# Reworking an antibody interface on a GNAT acetyltransferase

The binder covers a stretch of helices and loops, together with neighboring strands, on a GNAT family acetyltransferase from Roseateles toxinivorans. This surface mixes aromatic and aliphatic side chains with charged ones. All structures and binding effects here are model predictions, and none is an experimental finding.

Target sequence: MQIRRASASDLPPFVALQLAGWRLAYRDLLPASLLGPQLEQEKKAFWALRFAQQTENQLLAVVSEGGKCLGLVCAFRAAPVDGGCYIEHIYVAPEAHRRGLGRELMSYAVR

Starting antibody Fv: VH: EVQLQQSGAELVKAGASVKLSCPASGLTYTDFYSHWVKQRPEQGLEWIGRIYLGGGYTKFDPKFQGKATITADTSSNTAYLQLSSLTSEDTAVYYCARELFGDMVYWGQGTTLTVSS VL: DIQMTQSSSSFSVSLGDRVTITCKATEDVKAYVAWYQQKPGSAPRLLISGATLLKTGVPSRFSGSGSGKDYTLSITSLQTEDVATYYCQQDLNSVYTFGGGTKLEIK

This is the structural model for those sequences.
């Protein structure tokens, strides 16, 4: 299990992981149109912006195992108004749940 | 099918506290945020804050820090909004919304809060 | 704090009109803009996210555009069901701010 800052090469595998996880989890709960190609396009654009704009105050980190992406955290450090760390988004693939990876990503983000 | 069935209307005296609930059905996953939004009569929408259902982390608009507390119970799939030290300015409709895939997609019907003197 | 300003609080419109609603941010919000429709007595409905991305089930007569601080919602060939109040909303850095709303009224 490795946690590190994300790089541009992490974007495609993470988006694919998130979409597959959501489609599996929600295929019987949500309309198929919400899980279709528009979702993929929207999330690819969403994450591409965040991957391009990493700064000292904005952190993206991935957790992987054997080179396979299992999750990601997006955080803002030292927010100008309130200070401290603000977690914008955190995702762990369903097959990796119940292993404490969410807590590990959180611990990494607040360091 | 996702449904957010908010608690019923409240009439509460100034100075008291109130806790509004937003149980959801059709969501069995905790990767999403629950939001609360205020709308006073004849006024626009004001974001209060959100909670990450999987970890309990919250973020508030500064205007509501100290006024609002947001909590969730993942076992009952319910989000809560508590408002303290109520005044007439707190008279409003309060909406909960569930963020899905980064967007506030599902909204409750709203709970009307009336604060009496 | 990023504030969103909708310059018109209301428009008088006719069926079939092209309607343009504008929203101005106090800072560059990098297209982190959504548009909502709200009818009286109902919760808001998300129409557009990411400034331009039309949500599933929203009629194609709706479109969004803009960049930086300036964003626009357009409705071509206005229909009766489009009479509502429209809100812009930014979520840059996951702090959410709504505009004041623009109400459409039939002449």
């Amino acid at each position: 299990m490795q946690i590190r800052r994300a790089s541009a090469s992490d974007l495609p595998p993470f988006v694919a992981l998130q979409l597959a996880g959501w489609r599996l989890a929600y295929r019987d709960l949500l309309p198929a149109s919400l899980l279709g190609p528009q979702l993929e396009q929207e999330k690819k654009a969403f994450w591409a912006l965040r991957f391009a704009q990493q700064t000292e105050n904005q952190l993206l980190a991935v957790v992987s195992e054997g080179g396979k992406c299992l999750g990601l955290v997006c955080a803002f450090r030292a927010a100008p108004v309130d200070g401290g760390c603000y977690i914008e988004h955190i995702y762990v693939a369903p097959e990796a749940h119940r292993r404490g990876l969410g807590r590990e990503l959180m611990s990494y983000a607040v360091r | 099918e996702v449904q957010l069935q908010q608690s019923g209307a409240e009439l509460v005296k100034a100075g008291a506290s109130v806790k509004l609930s937003c149980p959801a059905s059709g969501l069995t996953y905790t990767d999403f945020y629950s939001h609360w939004v205020k709308q006073r009569p004849e006024q626009g929408l004001e974001w209060i804050g959100r909670i990450y259902l999987g970890g309990g982390y919250t973020k508030f608009d500064p205007k509501f820090q100290g006024k609002a507390t947001i909590t969730a119970d993942t076992s009952s799939n319910t989000a809560y909004l508590q408002l303290s030290s109520l005044t007439s300015e707190d008279t409003a409709v309060y909406y909960c919304a569930r963020e899905l895939f980064g967007d506030m997609v599902y909204w409750g019907q709203g709970t009307t809060l009336t604060v009496s003197s | 704090d990023i504030q969103m300003t909708q310059s018109s609080s209301s428009f008088s419109v006719s069926l079939g009109d092209r309607v343009t609603i504008t929203c101005k941010a106090t800072e560059d919000v990098k297209a982190y803009v959504a548009w909502y429709q709200q009818k009286p007595g109902s919760a808001p409905r998300l129409l557009i996210s990411g400034a331009t991305l039309l949500k599933t089930g929203v009629p194609s007569r709706f479109s969004g555009s803009g960049s930086g601080k300036d964003y626009t919602l357009s409705i071509t060939s206005l229909q009766t069901e489009d009479v509502a109040t429209y809100y812009c909303q930014q979520d840059l850095n996951s702090v959410y701010t709504f505009g004041g709303g623009t109400k459409l009224e039939i002449k």

Numbering runs sequentially along each chain, and binder residues are called heavy or light. Each trial is compared with the baseline, the best design up to that point.

## Trial 1: heavy tyrosine 29 to leucine, heavy tyrosine 33 to leucine

Heavy Tyr29 rests on target Tyr26, while heavy Tyr33 grazes target Ile87 and Glu88. The complex with both mutations is likely looser than the baseline, which stays. The variant has no reliable pose. Losing aromatic surface may matter, but the two changes cannot be separated.

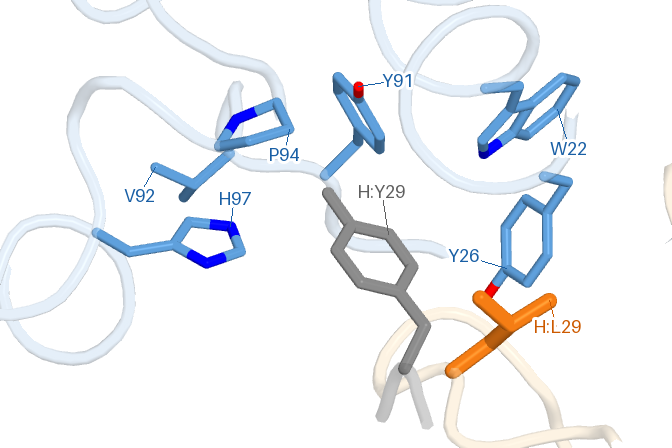
Heavy tyrosine 29 to leucine, overlaid on the baseline pose near target Trp22 and Tyr26, with the old side chain gray, the new one orange and target residues blue. Only one of the repeated predictions is pictured each time, with dashes for its possible hydrogen bonds; the discussion ignores those that don't recur across predictions.

## Trial 2: light leucine 53 to arginine, light serine 94 to tryptophan

Light Leu53 brushes target Glu42, and light Ser94 brushes target Glu88. Predicted affinity is reduced, and the pair is dropped. Arginine might seem a natural partner for glutamate, but the model cannot place this binder with confidence, so there is no evidence of a salt bridge.

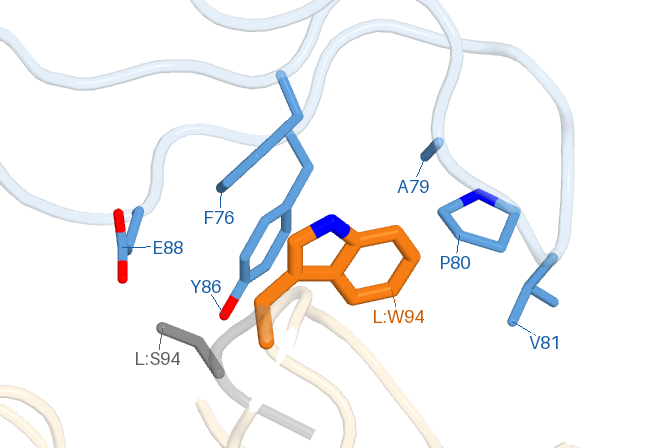
Light serine 94 to tryptophan, with target Phe76, Tyr86 and Glu88.

## Trial 3: light leucine 53 to serine, light serine 94 to phenylalanine

The same light residues, in marginal contact with target Glu42 and Glu88, change again. Carrying these mutations, the binder is expected to attach less firmly, so neither is kept. The pose is again uncertain. Both pairs remove a leucine and put a large ring in place of a serine, and either could be the problem.

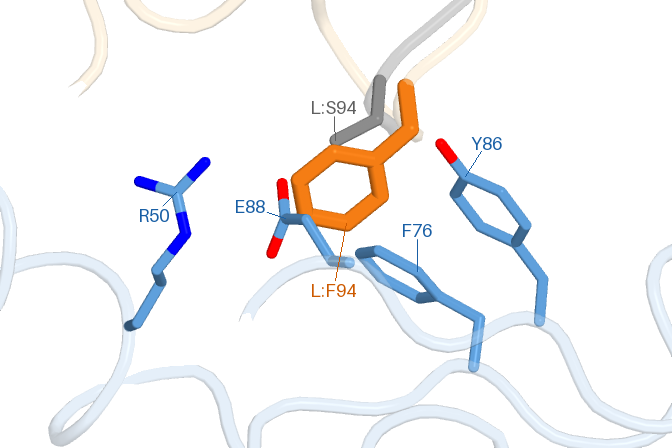
Light serine 94 to phenylalanine, overlaid on the baseline pose near target Phe76, Tyr86 and Glu88.

## Trial 4: light asparagine 93 to leucine

Light Asn93 lies against target Phe76. When leucine is modeled there, the complex is stabilized, and this becomes the baseline.

Leucine keeps the contact, and its hydrocarbon probably suits the ring better than a polar amide does. Elsewhere, light Tyr32 trades packing on target Arg50 for Phe46, light Lys30 reaches target Leu49, and heavy Tyr57 reaches target Ile87.

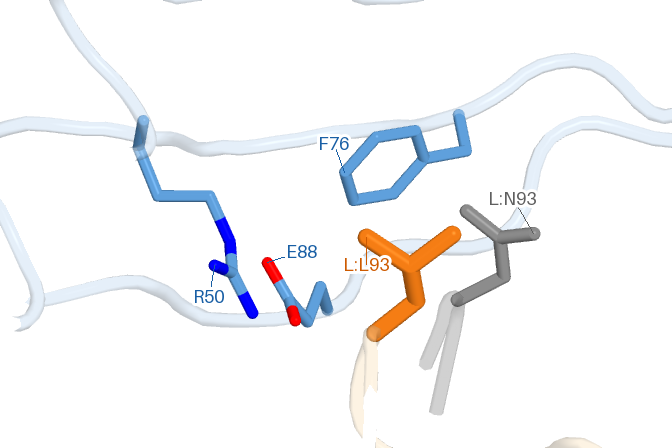
Light asparagine 93 to leucine, with target Arg50, Phe76 and Glu88.

## Trial 5: heavy tyrosine 57 to phenylalanine, light leucine 93 to isoleucine

Heavy Tyr57 sits on target Ile87, Met106 and Val110, and light Leu93 on target Phe76. Predicted binding goes up, and both mutations carry forward.

Heavy Phe57 retains target Ile87 and Met106, and light Ile93 retains Phe76, while light Ser94 loses its hydrogen bonds to target Tyr86 and Glu88. Shedding a hydroxyl may suit the greasy patch, but the contacts alone do not explain the gain.

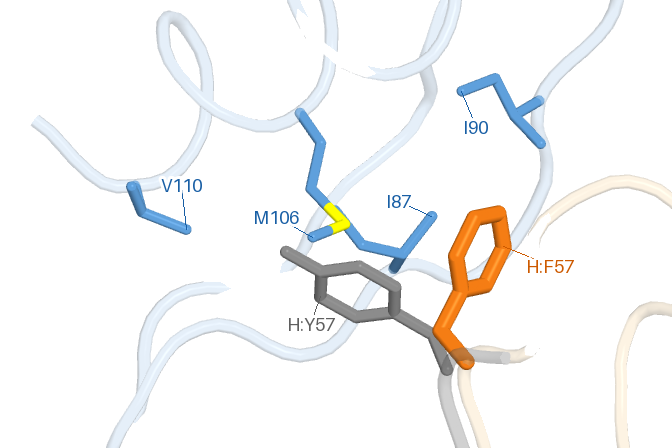
Heavy tyrosine 57 to phenylalanine, with target Ile87, Ile90, Met106 and Val110.

## Trial 6: heavy threonine 28 to leucine

Heavy Thr28 has no consistent contact with the target. The mutant complex is likely looser, so threonine stays. Leucine only skims target Tyr26, and neighboring heavy Leu27 loses its packing on that ring, which looks like a poor exchange.

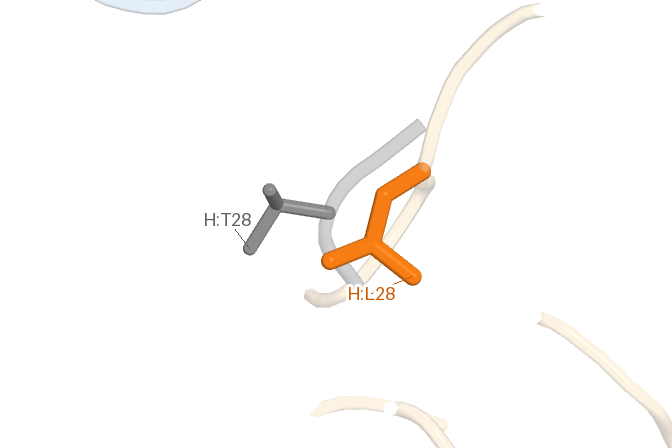
Heavy threonine 28 to leucine, with no target residue near enough to draw.

## Trial 7: heavy phenylalanine 101 to glutamate, light leucine 92 to tyrosine

Heavy Phe101 nestles among target Trp22, Tyr26, Leu30, Leu35 and Leu39, with a backbone hydrogen bond to target Lys43. The backbone of light Leu92 bonds to target Arg50. Predicted affinity is sharply reduced, and the baseline stands.

No dependable pose emerges. Burying a carboxylate in that hydrophobic cluster would be costly, though the tyrosine may contribute too.

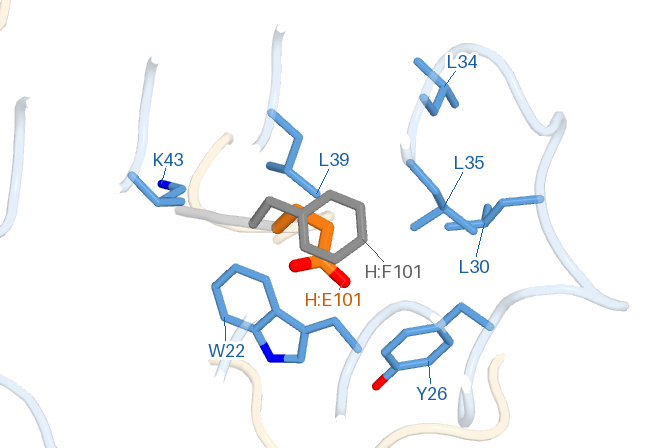
Heavy phenylalanine 101 to glutamate, overlaid on the baseline pose among target Trp22, Tyr26, Leu30, Leu35 and Leu39.

## Trial 8: heavy phenylalanine 57 to alanine, light serine 94 to glutamine

Heavy Phe57 covers target Ile87 and Met106, and light Ser94 touches target Tyr86. The binder is expected to attach far less firmly, and the pair is discarded.

Neither replacement holds a contact, and heavy Leu27 leaves target Tyr26. Alanine is probably too short to cover the patch, although its share of the loss is unknown.

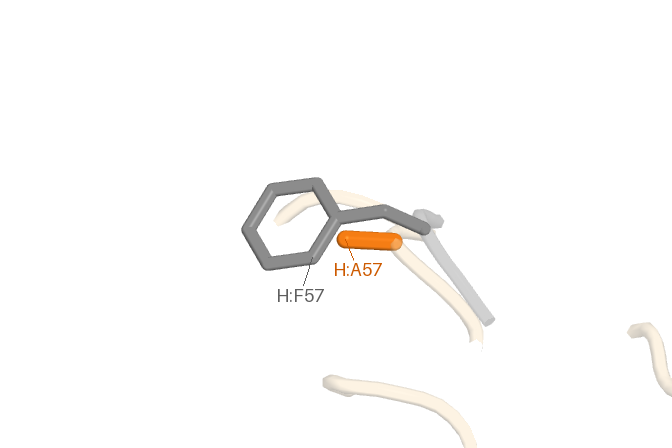
Heavy phenylalanine 57 to alanine, with the old binder overlaid on the new pose and no target residue within drawing range.

## Trial 9: heavy phenylalanine 32 to proline, light tyrosine 32 to leucine

Heavy Phe32 meets target Trp22 and Tyr26, while light Tyr32 meets target Phe46 and Leu49. The modeled complex is strongly destabilized, so both rings stay.

Proline makes no lasting contact, leucine keeps only target Leu49, and light Ile93 loses target Phe76. A few contacts form elsewhere, but apparently cannot replace the aromatic packing. Proline may also distort its loop.

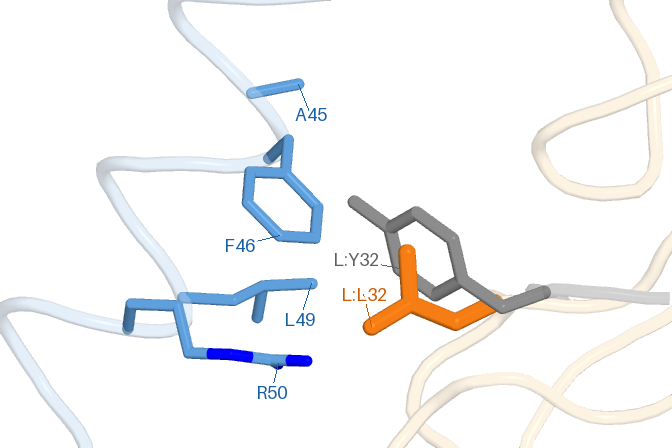
Light tyrosine 32 to leucine, with target Ala45, Phe46, Leu49 and Arg50.

## Trial 10: heavy threonine 30 to tyrosine, light isoleucine 93 to arginine

Heavy Thr30 makes no regular contact, and light Ile93 leans on target Phe76. Predicted binding drops steeply, leaving the baseline unchanged.

The tyrosine finds no partner. Arginine still reaches target Phe76, but light Lys30 and Tyr32 lose the packing on target Leu49 and Phe46 gained in trial 4. This fits a preference for hydrocarbon at light 93, without isolating it.

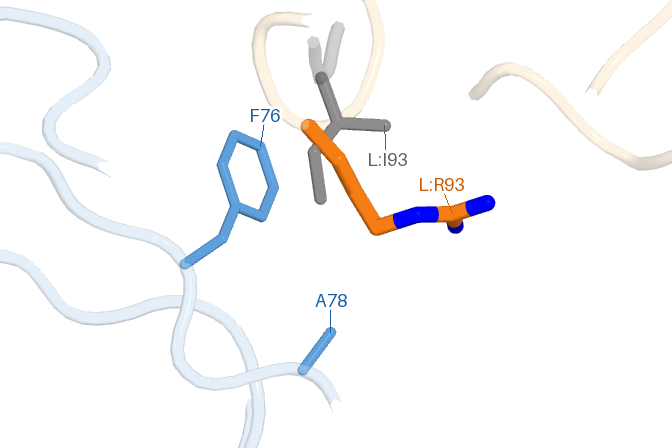
Light isoleucine 93 to arginine near target Phe76 and Ala78, with the old binder overlaid on the new pose.

## Trial 11: light isoleucine 93 to asparagine, light tyrosine 96 to tryptophan

Light Ile93 contacts target Phe76, and light Tyr96 just reaches target Glu88. The complex is likely much looser, and neither mutation is kept. Its pose is unresolved. Restoring asparagine plausibly undoes the benefit from trial 4, and the larger tryptophan may add crowding.

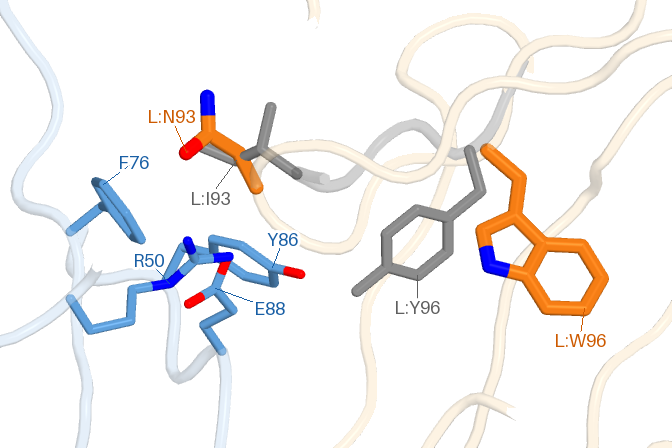
Light isoleucine 93 to asparagine and tyrosine 96 to tryptophan, overlaid on the baseline pose near target Phe76, Tyr86 and Glu88.

## Trial 12: heavy tyrosine 29 to phenylalanine, light tyrosine 32 to phenylalanine

In this baseline heavy Tyr29 has no stable contact, while light Tyr32 lies on target Phe46 and Leu49. Predicted affinity is improved, making this the new baseline.

Heavy Phe29 remains unengaged, and light Phe32 keeps both partners, suggesting that the hydroxyl is dispensable there. Light Ser49, the light Leu54 backbone and light Thr56 gain hydrogen bonds to target Glu42, Gln38 and Ser33, respectively. Either mutation could be responsible.

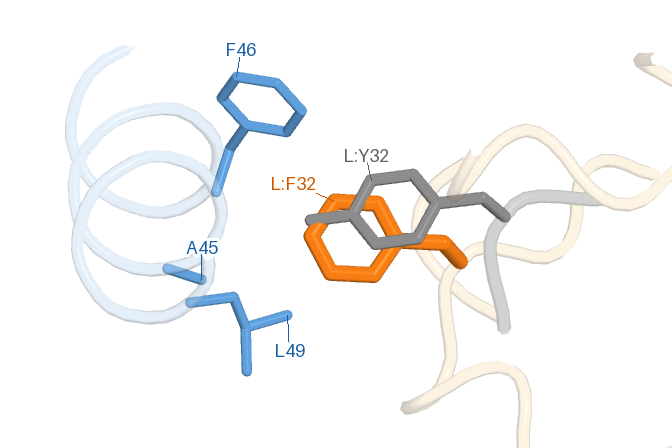
Light tyrosine 32 to phenylalanine, with target Ala45, Phe46 and Leu49.

## Trial 13: heavy arginine 50 to aspartate

Heavy Arg50 donates a hydrogen bond to the backbone of target Glu88. Carrying aspartate, the binder is expected to attach much less firmly, so arginine stays.

Aspartate makes no sustained contact, and the light Ser49 and Thr56 bonds disappear. It is shorter, cannot donate that hydrogen bond, and brings negative charge toward a glutamate, all plausible reasons for the loss.

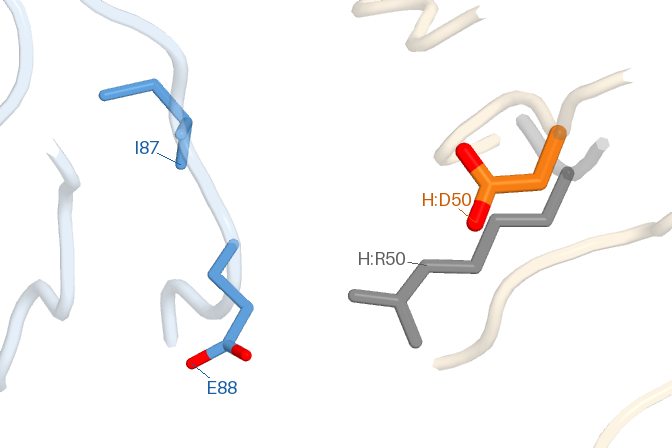
Heavy arginine 50 to aspartate, with target Ile87 and Glu88.

## Trial 14: heavy lysine 59 to isoleucine, heavy aspartate 103 to leucine

Heavy Lys59 lies along target Tyr86, and heavy Asp103 sits near the like charge of target Glu42. The modeled complex is stabilized, and both mutations join the baseline.

Isoleucine keeps target Tyr86, and leucine lightly touches Glu42. Heavy Phe29 now engages target Leu29 and Leu30, and heavy Phe57 adds target Ile90, though heavy Leu27 leaves target Tyr26. Relieved repulsion and more hydrophobic packing could both help.

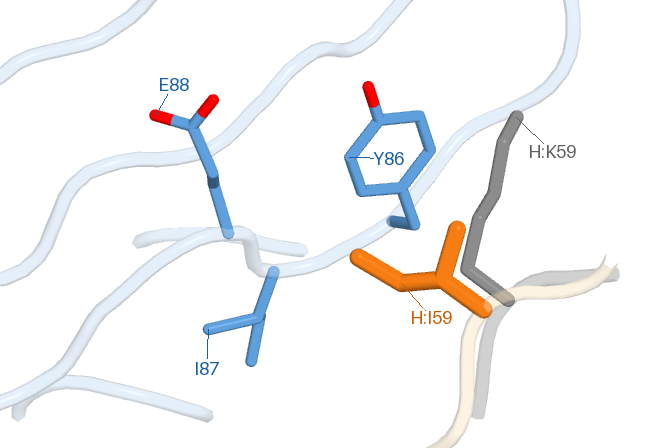
Heavy lysine 59 to isoleucine, with target Tyr86, Ile87 and Glu88.

## Trial 15: heavy phenylalanine 32 to tyrosine

Heavy Phe32 rests against target Tyr26. Predicted binding falls sharply, and phenylalanine is retained.

Tyrosine loses the contact, and heavy Leu27, Phe29 and Asp31 each lose an interaction with the target. The added hydroxyl may be hard to accommodate, unsettling the loop around it.

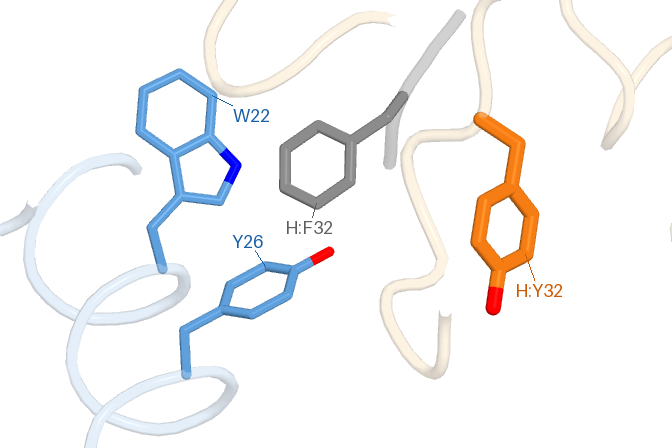
Heavy phenylalanine 32 to tyrosine, with target Trp22 and Tyr26.

## Trial 16: heavy tyrosine 106 to asparagine

Heavy Tyr106 only skirts target Leu30, Pro31 and Leu34. The mutant complex is likely far looser, so tyrosine stays. There is no trustworthy pose, and such faint contacts do not explain so large an effect. The ring may support its own loop.

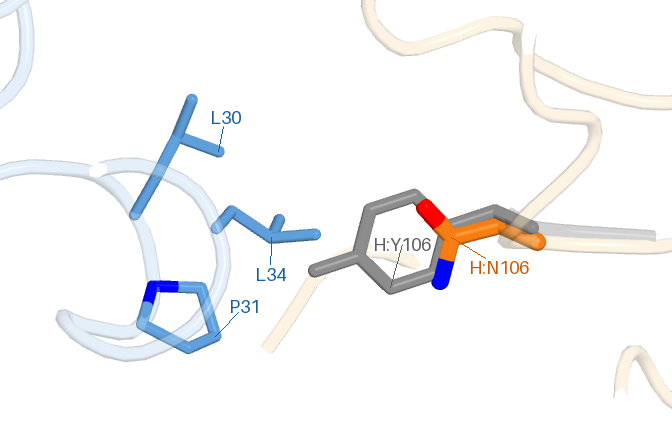
Heavy tyrosine 106 to asparagine, overlaid on the baseline pose near target Leu30, Pro31 and Leu34.

## What this target wants from a binder

The best design comes from trial 14, with a confidently modeled interface and far better predicted binding than the start. It carries heavy Phe29, Phe57, Ile59 and Leu103, and light Phe32 and Ile93.

Final antibody Fv: VH: EVQLQQSGAELVKAGASVKLSCPASGLTFTDFYSHWVKQRPEQGLEWIGRIYLGGGFTIFDPKFQGKATITADTSSNTAYLQLSSLTSEDTAVYYCARELFGLMVYWGQGTTLTVSS VL: DIQMTQSSSSFSVSLGDRVTITCKATEDVKAFVAWYQQKPGSAPRLLISGATLLKTGVPSRFSGSGSGKDYTLSITSLQTEDVATYYCQQDLISVYTFGGGTKLEIK

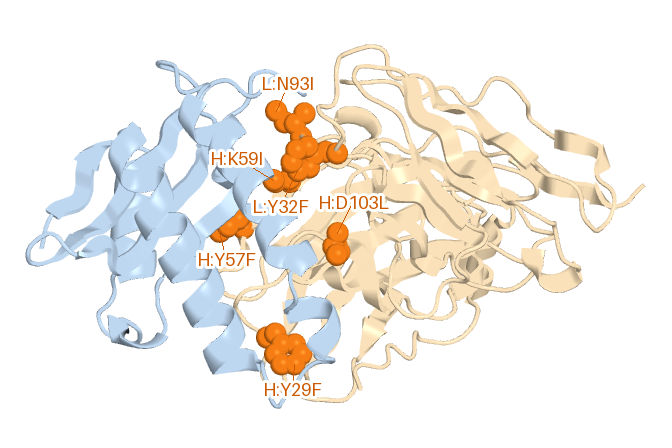
The final complex, with the target pale blue, the binder pale orange and side chains that differ from the start as orange spheres.

The predictions favor aromatic rings on the hydrophobic patches. Heavy Phe101 fills the cluster around target Trp22, Tyr26 and nearby leucines, with heavy Phe29 and Phe32 also on Tyr26. Heavy Phe57 covers target Ile87, Ile90 and Met106, and light Phe32 covers target Ala45, Phe46 and Leu49. Branched aliphatic side chains suit light 93 against target Phe76 and, apparently, heavy 59 against target Tyr86.

The favored polar arrangement keeps heavy Arg50 bonded to the target Glu88 backbone and light Lys55 paired with target Glu42, with heavy 103 uncharged.

Single mutations argue against asparagine at light 93 or heavy 106, and against leucine at heavy 28, tyrosine at heavy 32 and aspartate at heavy 50. With less certainty, because the changes came in pairs, the predictions also disfavor charge at heavy 101 or light 93, larger side chains at light 94, and removing the interface's aromatic rings.